# A nanobody against a Bacillaceae site-specific integrase

The target is a site-specific integrase from Bacillaceae, possibly a single domain of it.

Target sequence: MRNATRLPISFSIAIFTGMRQGEILGLRWKDIDFENNRIFIRQTLSERGELKYGAKNKTSIRTIHIPKILVEELRTHRKFVKYEKEKAGDKYTDLDLLLLSKYGKPLVSRSR

Starting nanobody, numbered sequentially along the chain: EVQLVESGGGLVQAGGSLRLSCVASGITGGLDAMAWYRQPPGNERDWVATIYRDIIQYADSVKGRFTVSRDNAKNTLYLQMNSLEPEDTATYYCWDALRGIWGQGTLVTVSS

Predicted starting complex, target first:
């Protein structure tokens, strides 16, 4: 039995927050409150790959408390993202996202 | 089409027990990444417990009192709730993190 079979970070976020896929894909590091174990849901990624900020529509903005286990997974993931940014150099586009495709761009799950 | 239907909620006295069921229909991959959430009246939906394959985790507020299990033959996830207290009063939801689906909820009321 594999102890702590690692979930992709997107699944860990989904499991511990109940966030929808677009909310997870649009999540930024600035939306994580590591000091108070919270996520601020302010931005989503549409199915067409557009980042949509919900500040203009307050009903889209919410705060959720997250367990410490997810906080620690996010800290580890942040180190990985930093390494990917350093490796990509000038090709990297820094959108402050947690979930990235090549060179820092949004991770688009599929097209319709 | 995949659906989750919670049942087993009701009115129970403090110190009592309830067993919730979440029956999944229309699935073909089992219940690999499931969670229980609860929403107290007038409050946000809170994480309660997660089952991912053979790994089970609980919120601190329910450890030792609640137990998650599943019956793959019946496509059913269970939440056994013991030593219930009034603060456990909430609508309880089943969450399928792989499929991004919520159930409709079952109300648990714990009276003093």

All structures and outcomes here are computed, and none has been confirmed by experiment.

## Round 1: Tryptophan 95 to tyrosine

Compared with the parent sequence, the best design so far, the binder carrying tryptophan 95 to tyrosine shows a predicted loss of affinity. The binder's Trp95, in CDR3, hydrogen-bonds to the backbone of target Ala14 and rests against target Gly18. The mutant cannot be placed reliably. Tyrosine is also an aromatic hydrogen-bond donor, but its different shape probably cannot serve both contacts.

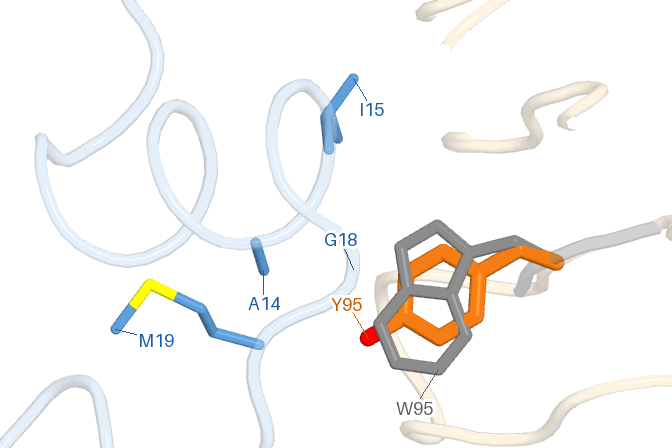
Tryptophan 95 to tyrosine, overlaid on the parent pose near target Ala14, Ile15 and Gly18, with the old side chain gray, the new one orange and target residues blue. Here and below, any dashes link polar atoms that lie close in one sampled model; a bond that most other predictions lack is treated as absent in the text.

## Round 2: Isoleucine 55 to phenylalanine

The main point about isoleucine 55 to phenylalanine is that it weakens the predicted interaction. Ile55, in the binder's CDR2, only grazes Thr5 in a target loop, yet the mutant has no dependable binding mode. So light a contact does not explain the loss.

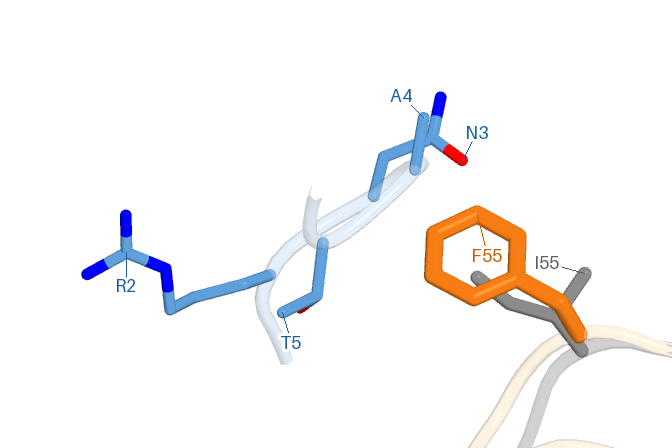
Isoleucine 55 to phenylalanine, overlaid on the parent pose near target Arg2, Asn3, Ala4 and Thr5.

## Round 3: Isoleucine 55 to glutamate, tryptophan 95 to methionine

With isoleucine 55 to glutamate and tryptophan 95 to methionine, the predicted interface is likely worse than the parent's. No clear pose emerges. Glutamate brings a charge to the binder's light contact with target Thr5, and methionine cannot donate the hydrogen bond to target Ala14. Either could be responsible.

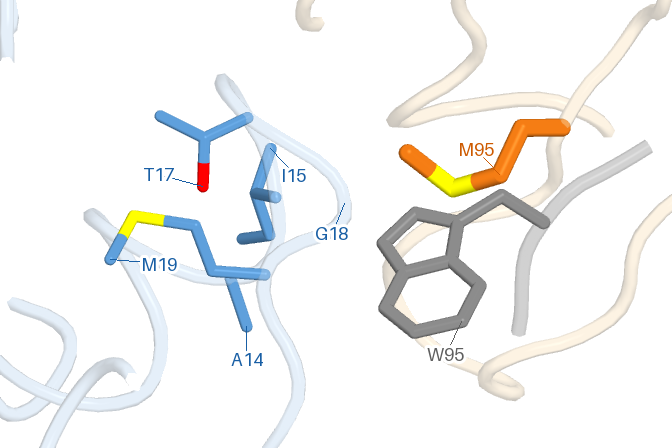
Tryptophan 95 to methionine, with target Ala14, Ile15, Thr17 and Gly18.

## Round 4: Tryptophan 95 to glutamine

Relative to the parent sequence, the binder carrying tryptophan 95 to glutamine loses predicted affinity. Its position on the target becomes uncertain. Glutamine can donate a hydrogen bond but has no broad ring to lay over target Gly18, suggesting that a donor alone is insufficient.

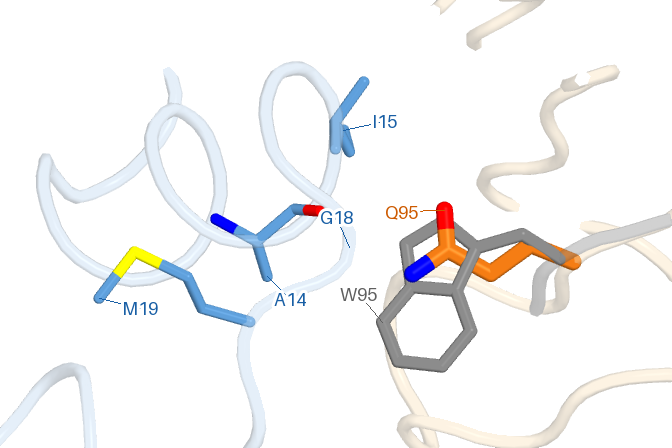
Tryptophan 95 to glutamine, overlaid on the parent pose near target Ala14, Ile15 and Gly18.

## Round 5: Tryptophan 95 to valine, leucine 98 to aspartate

Together, tryptophan 95 to valine and leucine 98 to aspartate weaken the modelled interaction. The complex is poorly defined. Valine offers neither ring nor donor, while aspartate puts a charge where the binder's CDR3 Leu98 lies against Phe11 in a target helix. Both changes look unfavorable, but their effects cannot be separated.

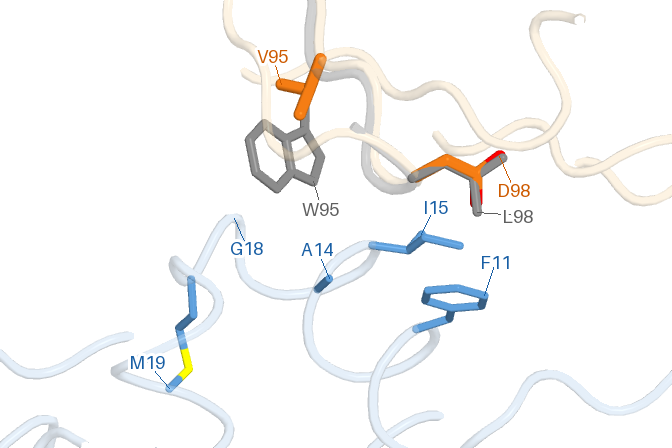
Tryptophan 95 to valine and leucine 98 to aspartate, overlaid on the parent pose near target Phe11, Ala14 and Gly18.

## Round 6: Aspartate 54 to phenylalanine

For aspartate 54 to phenylalanine, the predicted interface is likely about equal to the parent's. Neither side chain at this CDR2 position makes a lasting contact with the target, which probably explains why such a large chemical change matters so little. The parent sequence is retained.

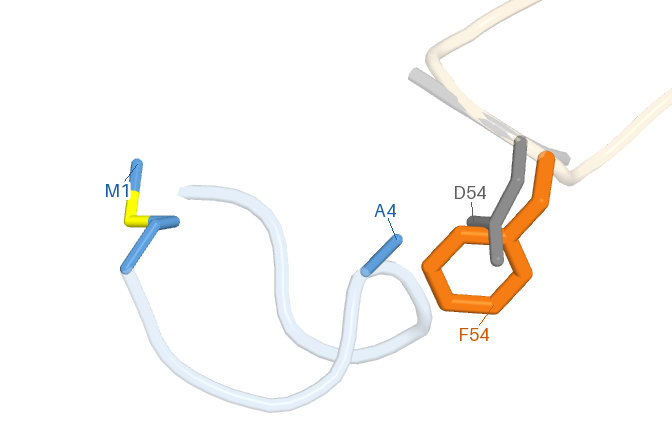
Aspartate 54 to phenylalanine, with target Met1 and Ala4.

## Round 7: Alanine 97 to tryptophan

Against the parent sequence, the binder carrying alanine 97 to tryptophan shows lower predicted affinity. Ala97, in the binder's CDR3, sits against the target's helical residues Ala14 and Ile15. The mutant finds no convincing pose, plausibly because a space that fits a methyl group cannot hold an indole.

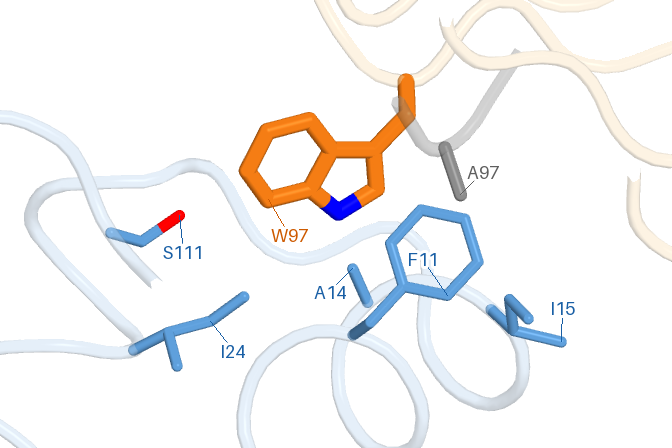
Alanine 97 to tryptophan, with target Phe11, Ala14, Ile15 and Ile24.

## Round 8: Threonine 50 to lysine, leucine 98 to isoleucine

The combined effect of threonine 50 to lysine and leucine 98 to isoleucine is a weaker predicted interaction. In the parent, CDR2 Thr50 contacts target Ile15 and binder Leu98 contacts target Phe11; the mutant's placement is unresolved. A long, charged lysine may crowd Ile15, or isoleucine's different branching may fit Phe11 poorly.

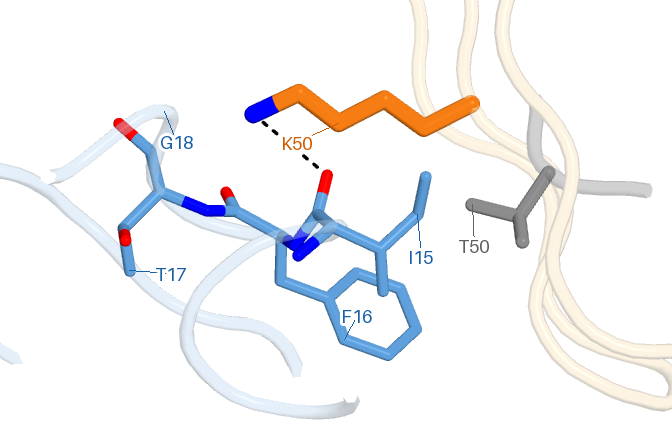
Threonine 50 to lysine, with target Ile15, Phe16, Thr17 and Gly18.

## Round 9: Tyrosine 52 to lysine

The predicted interface for tyrosine 52 to lysine is likely on a par with the parent's. The binder's Tyr52, in CDR2, leans on target Leu7 and Ile15. Lysine keeps only the Ile15 contact, presumably through its hydrocarbon stem. The aromatic ring thus appears dispensable, though the parent sequence stays unchanged.

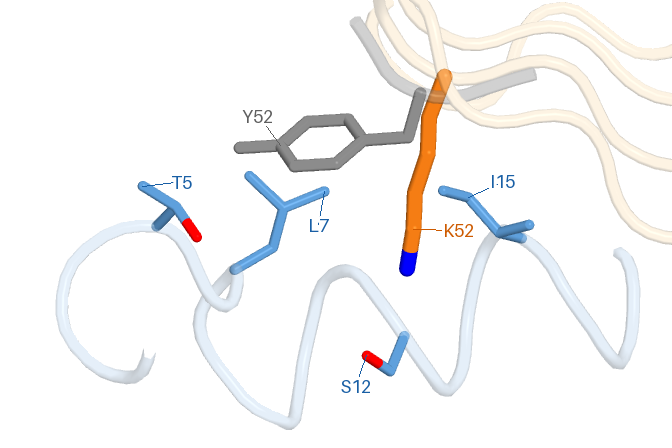
Tyrosine 52 to lysine, with target Thr5, Leu7, Ser12 and Ile15.

## Round 10: Alanine 97 to leucine

In comparison to the parent sequence, the binder carrying alanine 97 to leucine shows a drop in computed affinity. Alanine's fit against target Ala14 and Ile15 gives way to an uncertain pose. Leucine is hydrophobic like those neighbors, so, as with tryptophan, size is the probable obstacle.

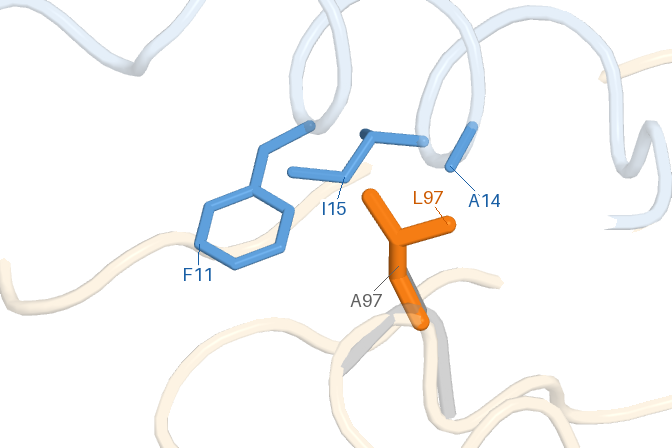
Alanine 97 to leucine, overlaid on the parent pose near target Phe11, Ala14 and Ile15.

## Round 11: Tyrosine 52 to phenylalanine, alanine 97 to glutamate

The pairing of tyrosine 52 to phenylalanine with alanine 97 to glutamate weakens the predicted interaction. No trustworthy pose results. Phenylalanine removes only a hydroxyl from the binder ring that meets target Leu7 and Ile15, whereas glutamate adds bulk and charge beside target Ala14. Earlier rounds make glutamate the likelier cause, although it is not tested alone.

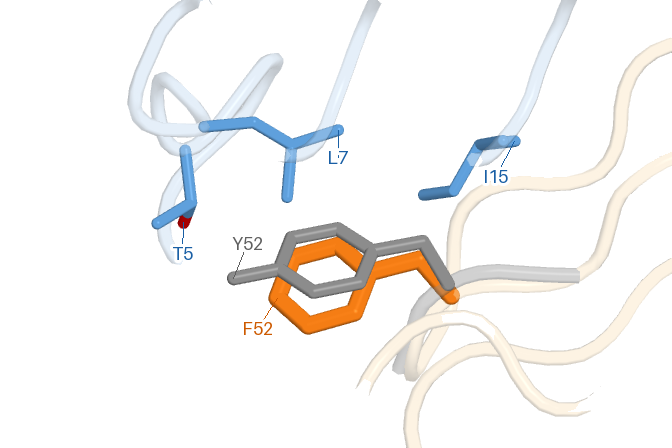
Tyrosine 52 to phenylalanine, overlaid on the parent pose near target Thr5, Leu7 and Ile15.

## Round 12: Glutamine 57 to aspartate, leucine 98 to asparagine

With glutamine 57 to aspartate and leucine 98 to asparagine, the modelled interface is likely poorer than the parent's. The mutant does not settle into a clear pose. Gln57, in the binder's CDR2, only brushes target Phe16 and Ile69, while asparagine replaces a nonpolar partner of target Phe11 with a polar one. The latter may matter more, but this pair cannot establish that.

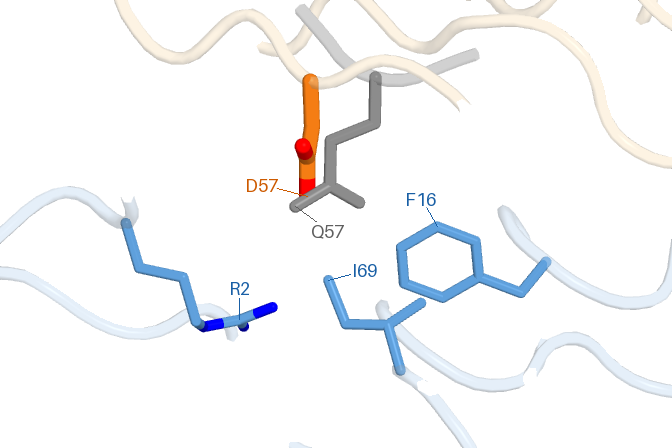
Glutamine 57 to aspartate, with target Arg2, Phe16 and Ile69.

## Round 13: Tyrosine 52 to aspartate, glycine 100 to phenylalanine

Compared with the parent sequence, the binder carrying tyrosine 52 to aspartate and glycine 100 to phenylalanine shows a gain in predicted affinity. Binder Asp52 keeps only faint contact with target Leu7 and Ile15. In CDR3, where Gly100 makes no consistent contact, Phe100 lies against target Ala14, Arg20, Gln21 and Ile24.

A ring can cover both nonpolar residues and the hydrocarbon portions of arginine and glutamine. That added surface is a plausible source of the gain, although neither mutation is isolated. Both enter the parent sequence.

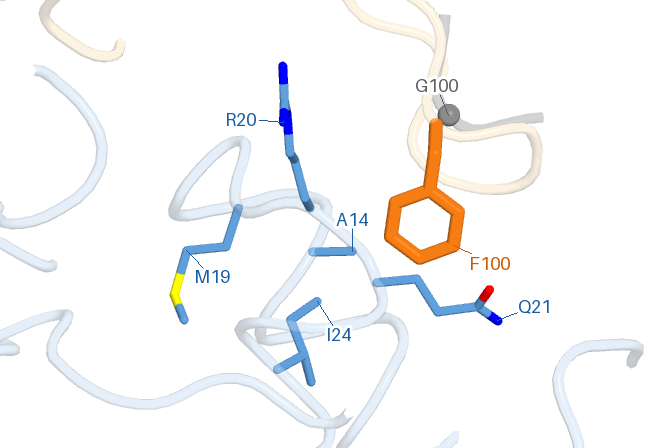
Glycine 100 to phenylalanine, with target Ala14, Arg20, Gln21 and Ile24.

## Round 14: Glutamine 57 to aspartate

What matters about glutamine 57 to aspartate on its own is that it strengthens the predicted interaction. In the current parent, binder Gln57 rests on target Phe16 and Ile69, and Asp57 does the same, so the contacts do not explain the gain. Attraction to the target's nearby Arg6 is one possibility. The result also points toward Asn98 as the difficulty in round 12, though the parent there differs. Asp57 is carried forward.

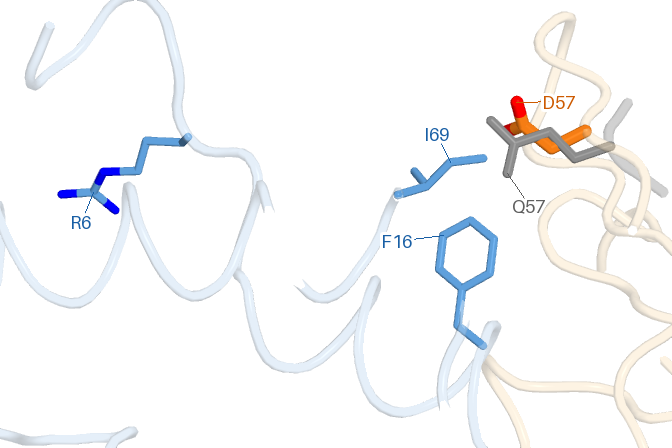
Glutamine 57 to aspartate, with target Arg6, Phe16 and Ile69.

## Round 15: Threonine 50 to serine

For threonine 50 to serine, the predicted interface is likely far better than the parent's. The binder's Thr50 presses on target Ile15, whereas Ser50 only skims Ile15 and Phe16. New contacts appear elsewhere: binder Ala33, in CDR1, meets target Ile15, and binder Asp52 rests against target Arg6 and hydrogen-bonds to the backbone of target Leu7.

Removing one methyl group apparently lets the surfaces settle closer, with the benefit collected by neighboring residues. Ser50 joins the parent sequence.

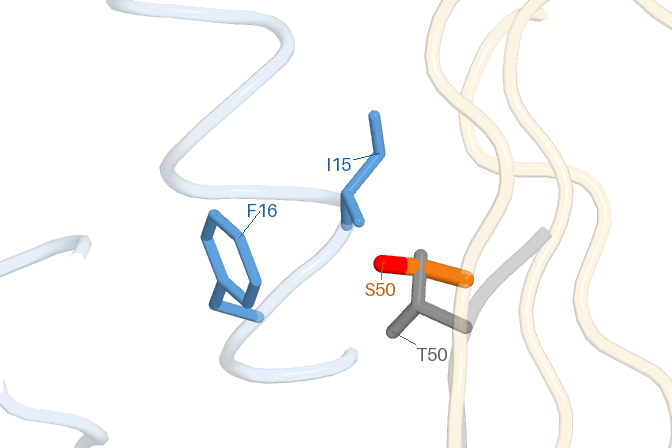
Threonine 50 to serine, with target Ile15 and Phe16.

## Round 16: Leucine 98 to glutamine, phenylalanine 100 to glutamine

Relative to the parent sequence, the binder carrying leucine 98 to glutamine and phenylalanine 100 to glutamine shows a large loss of predicted affinity. Its pose is no longer well defined. Polar amides replace both the partner of target Phe11 and the ring covering target Ala14, Arg20, Gln21 and Ile24. Lost hydrophobic contact is the likely reason, with each mutation's share unknown.

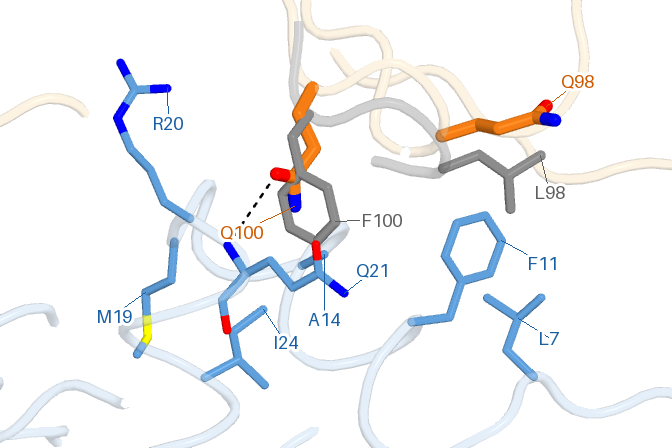
Leucine 98 to glutamine and phenylalanine 100 to glutamine, with target Phe11, Ala14, Arg20, Gln21 and Ile24.

## Round 17: Aspartate 52 to methionine

The effect of aspartate 52 to methionine is to weaken the predicted interaction. Binder Met52 still touches target Leu7 and Ile15 and reaches Phe11, but loses the Arg6 contact and the hydrogen bond to the Leu7 backbone. Binder Ser50 bears more firmly on target Ile15, while binder Ala33 leaves it and binder Ile55 leaves target Ala4 and Thr5.

Lysine is tolerated at position 52 in the starting design, but once Asp52 anchors the target loop, extra nonpolar contact seems a poor exchange. Asp52 stays.

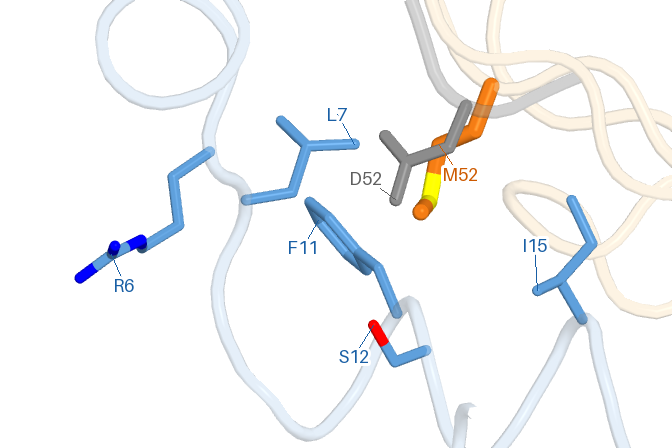
Aspartate 52 to methionine, with target Arg6, Leu7, Phe11 and Ile15.

## The resulting design

The best design comes from round 15 and carries Ser50, Asp52, Asp57 and Phe100. It is predicted to bind far better than the starting nanobody, with a confidently modelled interface.

Final sequence: EVQLVESGGGLVQAGGSLRLSCVASGITGGLDAMAWYRQPPGNERDWVASIDRDIIDYADSVKGRFTVSRDNAKNTLYLQMNSLEPEDTATYYCWDALRFIWGQGTLVTVSS

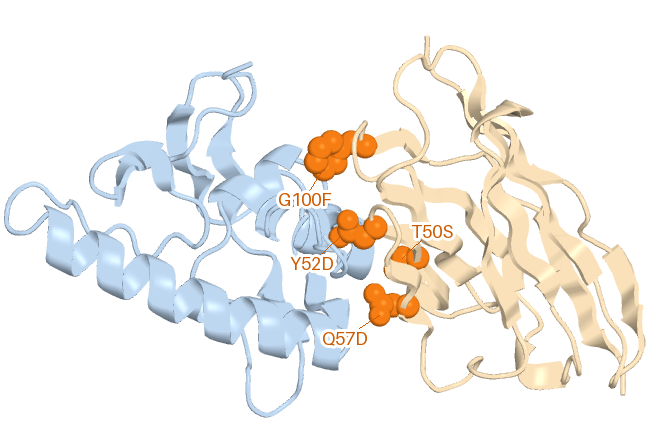
The final complex, with the target pale blue, the binder pale orange and the side chains that differ from the start shown as orange spheres.

## What the target wants from a binder

The predictions favor a close fit around the target helix spanning Phe11 to Thr17. Binder Trp95 combines a broad ring at target Gly18 with a hydrogen bond to the Ala14 backbone, and no tested replacement matches it. The binder's framework also takes part, though it is never mutated: Tyr37 hydrogen-bonds to the target backbone from Ile15 to Gly18, Trp47 covers target Phe16 and Pro67, and Trp102 meets target Gly18.

Beside target Ile15, the predictions favor small binder side chains: Ala97 and Ser50, with Ala33 alongside. Larger hydrophobic groups appear to suit the flanks, with binder Leu98 on target Phe11 and binder Phe100 on the patch around target Arg20 and Ile24. The evidence for these last two comes only from paired mutations.

At the target loop from Ala4 to Leu7, the favored contacts are largely polar. In the final model, binder Asp52 hydrogen-bonds to the target's Leu7 backbone, binder Asp57 forms a salt bridge with target Arg6, and binder Arg53 hydrogen-bonds to target Thr5. Binder Ile55 adds nonpolar contact along the same loop.

The predictions argue against replacing the binder's Trp95, enlarging positions 50 or 97, placing phenylalanine at 55, making 98 and 100 polar, or trading the hydrogen bond of Asp52 for hydrophobic bulk.